Q: A histidine sits on a strand of this target, an ASCH domain-containing protein from unclassified Halobacteriales, with glutamates and hydrophobic residues nearby. The binder facing it is a nanobody, and both chains are numbered sequentially.

The target is: MAGDPFVAARVDSMPKPVPFQPWIELLEQPSRTREGRIKVGMTNRADRSYALYGVFPHPMAGSRSESRIAVGEYDGSTQDGCPRELRRVGESVSGHQWVKPHFGISTTHAIFVTHEKDVCFPEGKHRFTGHREVYGDPADDEPLLAFEWAFSLIVQ

The starting nanobody is: EVQLVESGGGLVQPGGSLRLSCAASGVTFRFSTMGWFRQAPGKGREFVATHTRLPFRTRTNYADSVKGRFTISRDNAGNSVYLQMNSLRAEDTAVYYCLFRNYLVTADNPRKDYWGQGTQVTVSS

The two are predicted to dock like this:
Amino acid sequence: MAGDPFVAARVDSMPKPVPFQPWIELLEQPSRTREGRIKVGMTNRADRSYALYGVFPHPMAGSRSESRIAVGEYDGSTQDGCPRELRRVGESVSGHQWVKPHFGISTTHAIFVTHEKDVCFPEGKHRFTGHREVYGDPADDEPLLAFEWAFSLIVQ
Amino acid sequence: EVQLVESGGGLVQPGGSLRLSCAASGVTFRFSTMGWFRQAPGKGREFVATHTRLPFRTRTNYADSVKGRFTISRDNAGNSVYLQMNSLRAEDTAVYYCLFRNYLVTADNPRKDYWGQGTQVTVSS
């Protein structure tokens, strides 16, 4: 596909007991020659604070393995006119993030590609999944709960 | 519904060994604690050993009274847990109950503890 691909984003629903609501905001559309930009966040919708435990700053394990589109850190490499990086740079760390009632946390990431195909951003649905643990106190040995969340990038 | 099936109990002499098994069915719970509690006649249910699997870590815990004698293990799928009990003593005599504690909340799976029916372990000369 020549020119700028259209990308839409959707977040899967959260079960009611989960106090966090994931969200995404597409900041810049990717194109054949440029990476996109996306903000990924979670809002604490409860009336008390929680510690959210997970991998940071990279928000999603497996963000690119099946979809060949990646969301994460990107070094600016270009191959064959595409924003393409075949090798991951940087490392993620696990940790707790304290989130006050009705506040959120978010991080900004690049949208780029990790494949060698002729088309930079293939048409279709590209799914990204992750897990988080919710703690009442970061010092606790066990979480109050864990949840899985997902979003999709739809390239048209 | 979650169902827990314990097995491996029985009668054994002091110093002997038994291996308990517990299989969870009904759903797949990847992020959970599985483990063992026991109850001797006339006493409350007491902690024995647990294996906890979470998205980012795995832990085992043992009661002081069983450390070095009992070993907990869990299969790769995480739906079955095993307790190897060595150097058994008379005070280990109890009904052993399997615990399944779910942490992964979904529409169909709440944050809840599930218990098995128990398996009798008797250590007697």

What kind of evidence is there?

A: Structures and effects on binding all come from computer prediction, not measurement. Each candidate carries substitutions in the nanobody and is compared with the template, the best design so far.

Q: What do L54H and R59N do in CDR2?

A: The candidate is predicted to bind more weakly. In the template, L54 rests against the target's E133 and P143, and R59 hydrogen-bonds to the backbone of target D141. The new residues cannot be placed reliably, so the cause is uncertain, and the starting design stays.

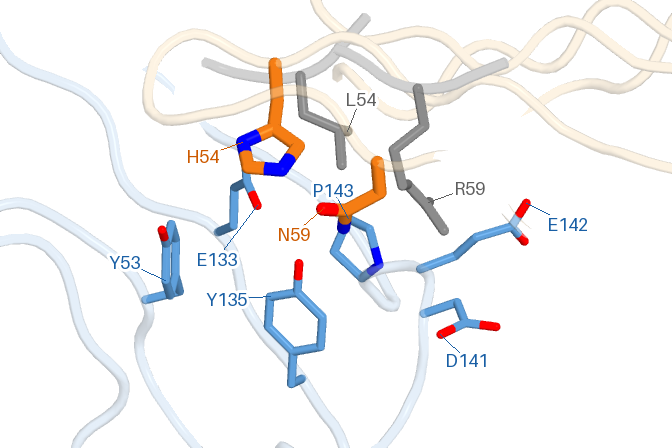
L54H and R59N near target E133, D141 and P143, with old side chains gray, new ones orange and target residues blue. Here and below, any dashes link polar atoms that lie close in one sampled model; a bond that most other predictions lack is treated as absent in the text.

Q: And Y103L, in CDR3?

A: This is predicted to be advantageous and becomes the template. Leucine gives up tyrosine's hydrogen bond to target E142 and its contact with P143, but still lies against E142 and keeps the backbone hydrogen bond with A146. The binder's R57 also gains contact with target Y53. Perhaps the smaller side chain lets the loops settle better.

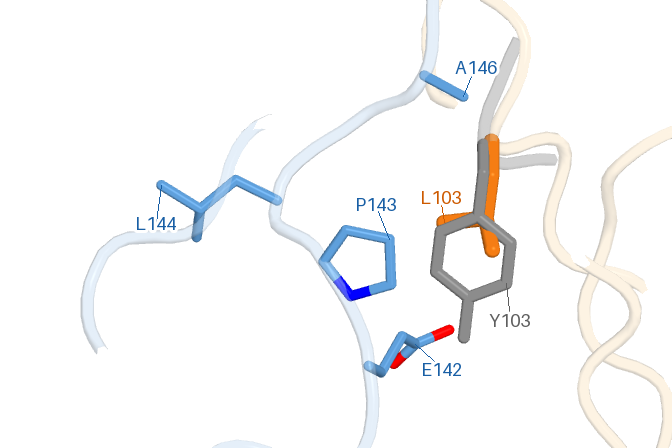
Y103L with target E142, P143 and A146.

Q: What about L104I, next door?

A: Binding is predicted to be much weaker, so leucine stays. L104 leans on the target's F147, whereas the isoleucine version has no dependable modelled position. Branching closer to the backbone may fit poorly in this stretch, which pairs with a target strand.

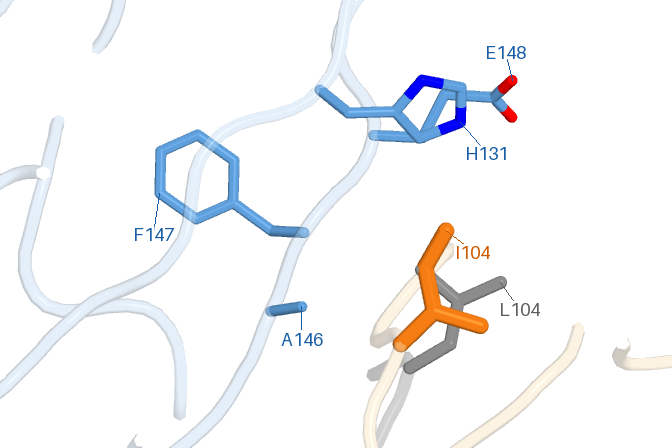
L104I with target A146, F147 and E148.

Q: How do F56V and R59L fare in CDR2?

A: Together they are predicted to be damaging and are dropped. F56 covers the target's Y53, G54, V55 and H131, while valine only grazes H131. R59 forms a salt bridge with target D141 in this template, which uncharged leucine cannot replace. Either loss could matter.

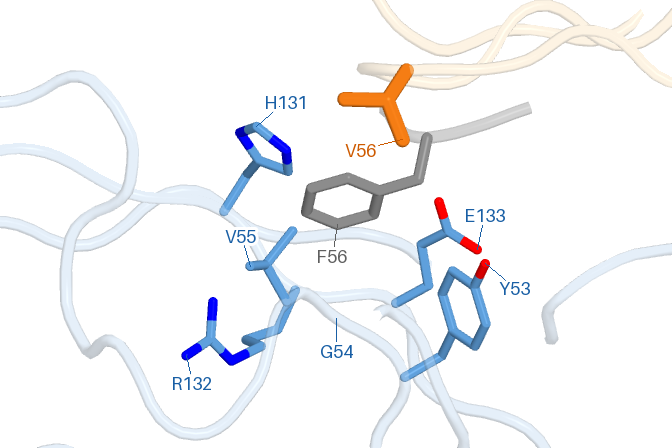
F56V with target Y53, G54, V55 and H131.

Q: What happens with S32T in CDR1 and P55L in CDR2?

A: This candidate is predicted to bind more tightly, and both substitutions enter the template. Position 32 has no consistent target contact either way. P55 touches the target's H131, E133 and A146, and leucine keeps only H131. Around them, the binder's F31 gains target E133 and A146, L103 gains P143, and F56 loses Y53, G54 and H131. The loops seem to shift, but neither substitution can be credited alone.

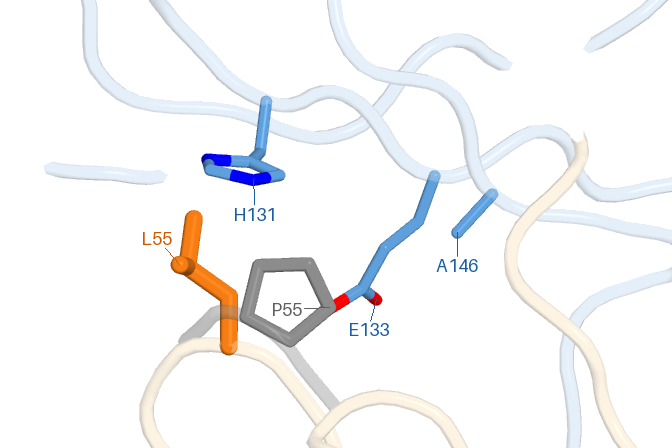
P55L with target H131, E133 and A146.

Q: And V105M in CDR3?

A: It is predicted to be severely damaging, so valine remains. V105 nestles among the target's P15, V18 and L145. Methionine trades P15 for P17 and keeps the backbone bond with A146. The binder's R30 gains a salt bridge to target E148, while F31 loses E133. This hydrophobic patch probably suits a compact side chain better than a long, flexible one.

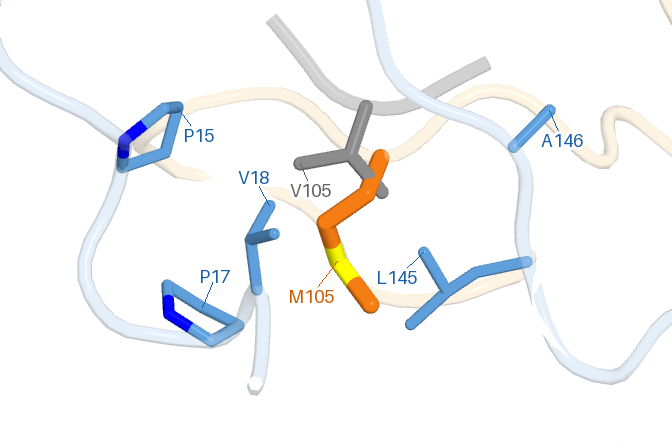
V105M with target P15, P17, V18 and L145.

Q: What of T33S in CDR1 with T106M in CDR3?

A: The pair is predicted to bind far more weakly and is set aside. Serine keeps threonine's hydrogen bond to target E142, position 106 only brushes target P15 either way, and the binder's N61 gains contact with target D141. These contacts do not explain the loss.

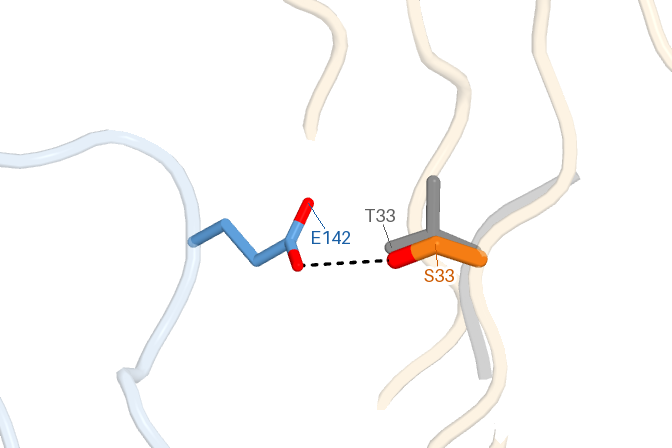
T33S with target E142.

Q: What does L103Y do in the present template?

A: Restoring tyrosine is predicted to weaken binding, so leucine is kept. Both touch the target's E142 and P143 and share a backbone bond with A146. Tyrosine adds a hydrogen bond to E142 and contact with L145, yet leucine is favored in both backgrounds. Extra contacts need not mean a better fit.

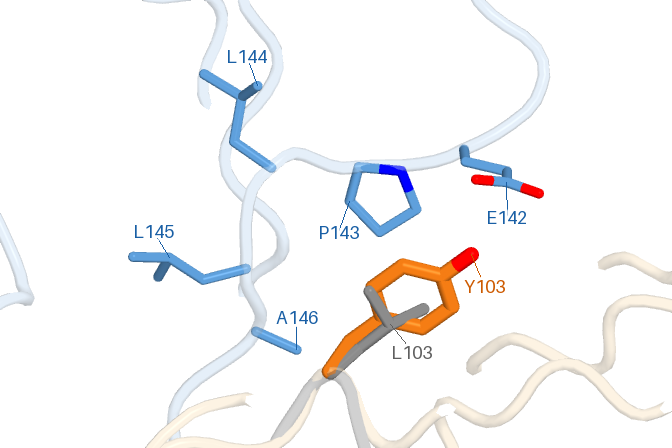
L103Y with target E142, P143, L145 and A146.

Q: How about F31I in CDR1 with L104Y in CDR3?

A: The combination is predicted to be damaging, and the template stands. F31 spans the target's H131, E133 and A146, whereas isoleucine reaches only A146. Tyrosine keeps L104's contacts with target A146 and F147 and extends to H131 and E148. Lost coverage at 31 or excess bulk at 104 could be responsible.

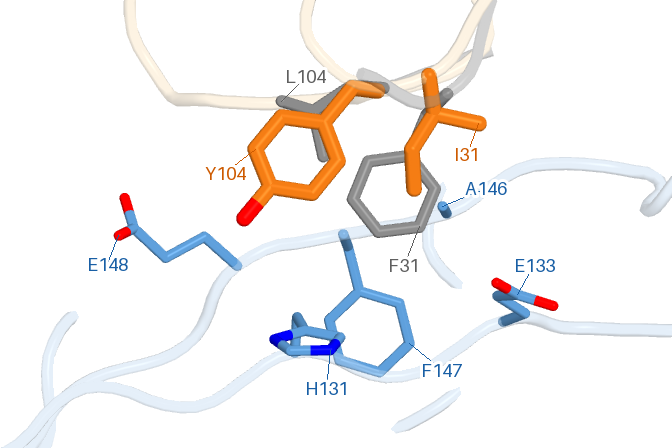
L104Y and F31I with target H131, E133, A146 and F147.

Q: And F31D in CDR1 with F56L in CDR2?

A: Tighter binding is predicted, making this the new template. Aspartate still touches the target's H131 and A146 and adds a hydrogen bond to H131, although its negative charge lies near E133. F56 has no stable contact by now, while leucine reaches target V55. The binder's R30 also gains a salt bridge with target E148. A polar partner plausibly suits the histidine, but the gain belongs to the pair.

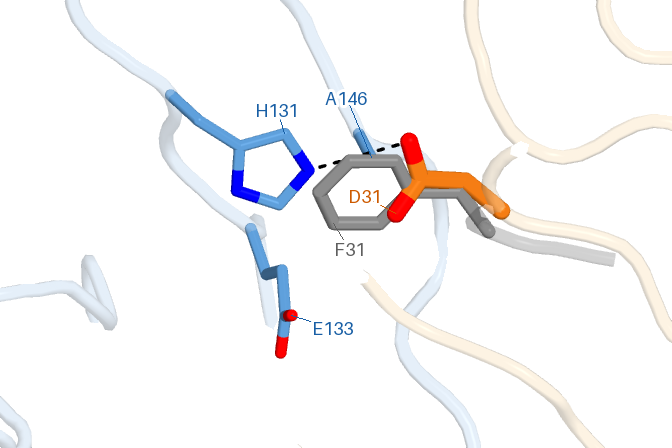
F31D with target H131, E133 and A146.

Q: What does L55P do in CDR2?

A: It is predicted to be tolerated, with essentially no change, and L55 stays. Proline touches target H131 just as leucine does, which suggests that leucine is not essential in this background.

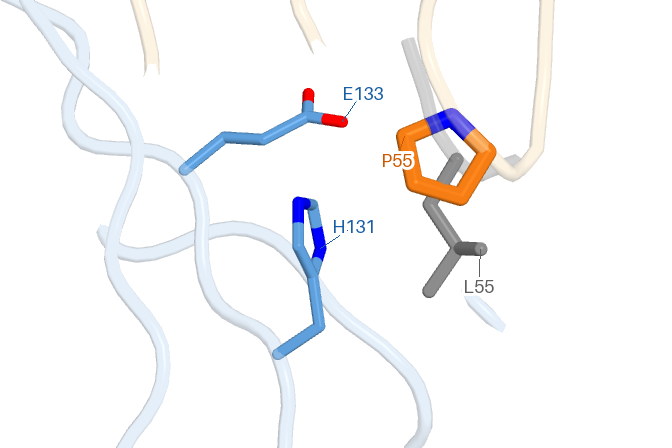
L55P with target H131 and E133.

Q: And L55H together with R101K in CDR3?

A: This candidate is predicted to bind more weakly and is not kept. Histidine preserves the contact with target H131, and lysine retains arginine's salt bridge to target E142 while also lying against it. Arginine's broader charged group may suit that glutamate better, or histidine may be too polar, but the contacts do not settle it.

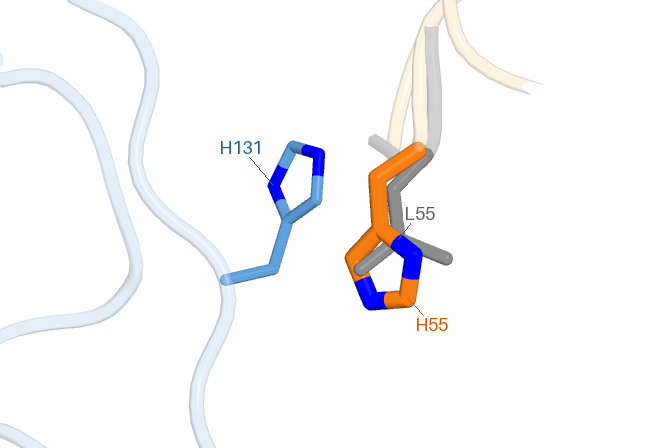
L55H with target H131.

Q: What about V105M paired with A107R, both in CDR3?

A: They are predicted to be damaging, leaving the template unchanged. Methionine keeps the target's P17, V18 and L145 but again loses P15. Position 107 hardly reaches target P15 as either alanine or arginine. Given its earlier result alone, methionine is the likelier cause.

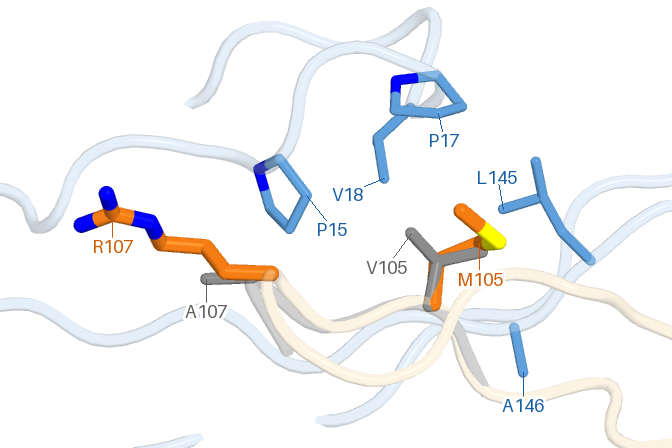
V105M and A107R with target P15, P17, V18 and L145.

Q: How do R59T in CDR2 and R111W in CDR3 compare?

A: Weaker binding is predicted, so both arginines stay. Threonine loses the salt bridge to target D141 and scarcely meets that residue. Tryptophan keeps R111's hydrogen bond to the backbone of target L144 and adds contact with P17 and L145. Removing positive charge beside an acidic loop may outweigh that packing.

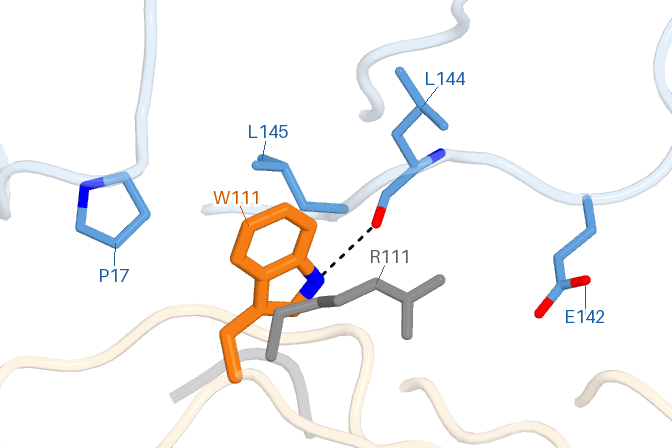
R111W with target P17, L144 and L145.

Q: What does R57H do in CDR2?

A: It is predicted to be tolerated, binding about as before, and is not adopted. Both residues touch the target's Y53 and hydrogen-bond to Y135. Histidine replaces the salt bridge to target E133 with a hydrogen bond and close contact, so polar bonding seems sufficient here.

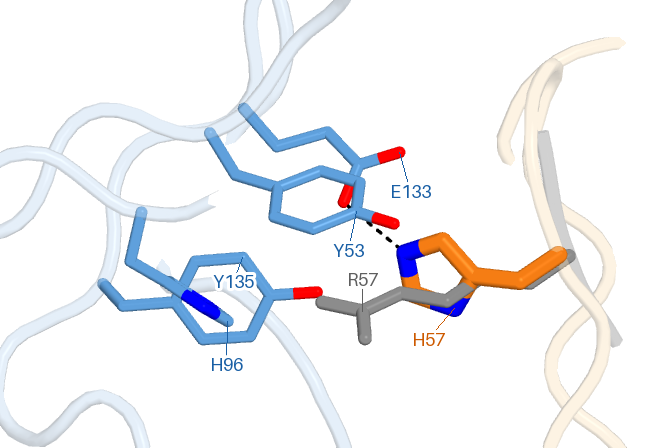
R57H with target Y53, E133 and Y135.

Q: And R57H with L55A?

A: Predicted binding is again about the same, and the template holds. H57 makes the same contacts as it does alone, and alanine still touches target H131. Position 55 apparently needs little bulk.

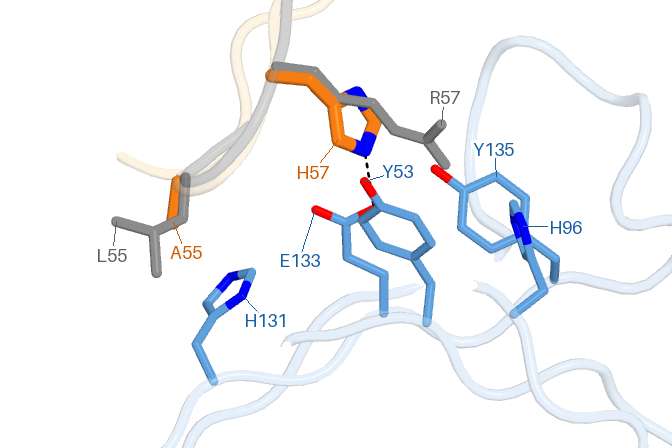
R57H and L55A with target Y53, H131, E133 and Y135.

Q: What about D31E in CDR1 with T106N in CDR3?

A: The candidate is predicted to bind more weakly and is discarded. Glutamate keeps the hydrogen bond to target H131 and remains near the like-charged E133, but loses A146. Position 106 still only skims target P15, and the binder's R57 gains a hydrogen bond to target Y53. The longer acid may fit less snugly, though T106N could contribute.

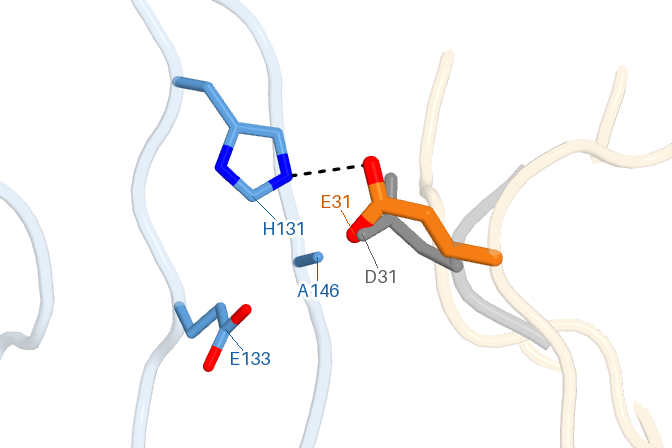
D31E with target H131, E133 and A146.

Q: Which design is best overall?

A: The one carrying F31D, S32T, P55L, F56L and Y103L. It is predicted to bind much more tightly than the start, with a confidently modelled interface.

Its sequence is: EVQLVESGGGLVQPGGSLRLSCAASGVTFRDTTMGWFRQAPGKGREFVATHTRLLLRTRTNYADSVKGRFTISRDNAGNSVYLQMNSLRAEDTAVYYCLFRNLLVTADNPRKDYWGQGTQVTVSS

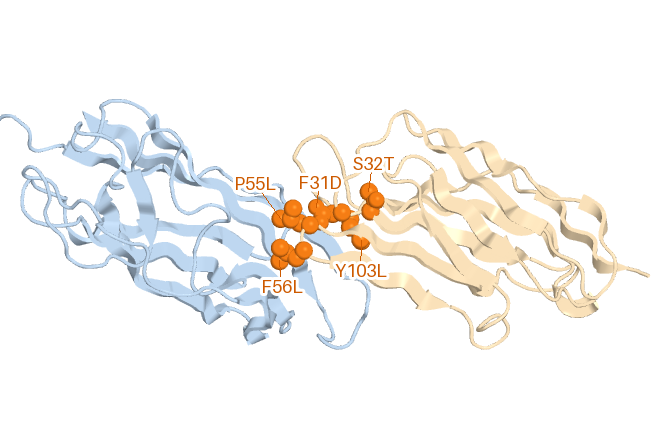
The final complex, with the target pale blue, the binder pale orange and side chains that differ from the start as orange spheres.

Q: What does this target want from a binder?

A: The predictions favor a CDR3 that pairs its backbone with target A146 through positions 103 and 105, using modest hydrophobic side chains. That means leucine at 103 against the target's E142 and P143, leucine at 104 against F147, and valine at 105 among P15, P17, V18 and L145. Tyrosine at 103, isoleucine at 104 and methionine at 105 are each disfavored.

Around that core, the favored design meets the target's acids with arginines: R30 to E148, R59 to D141 and R101 to E142. Its T33 also hydrogen-bonds to target E142, and R111 to the L144 backbone. Every candidate replacing R59, R101, R111, T33 or T106 fares worse, though always with a second substitution present.

Near target H131 and V55, the predictions favor the binder's short, polar D31 together with L56. There is more freedom at binder position 55, which accepts leucine, proline or alanine, and at 57, where arginine or histidine can bond to the target's E133 and Y135.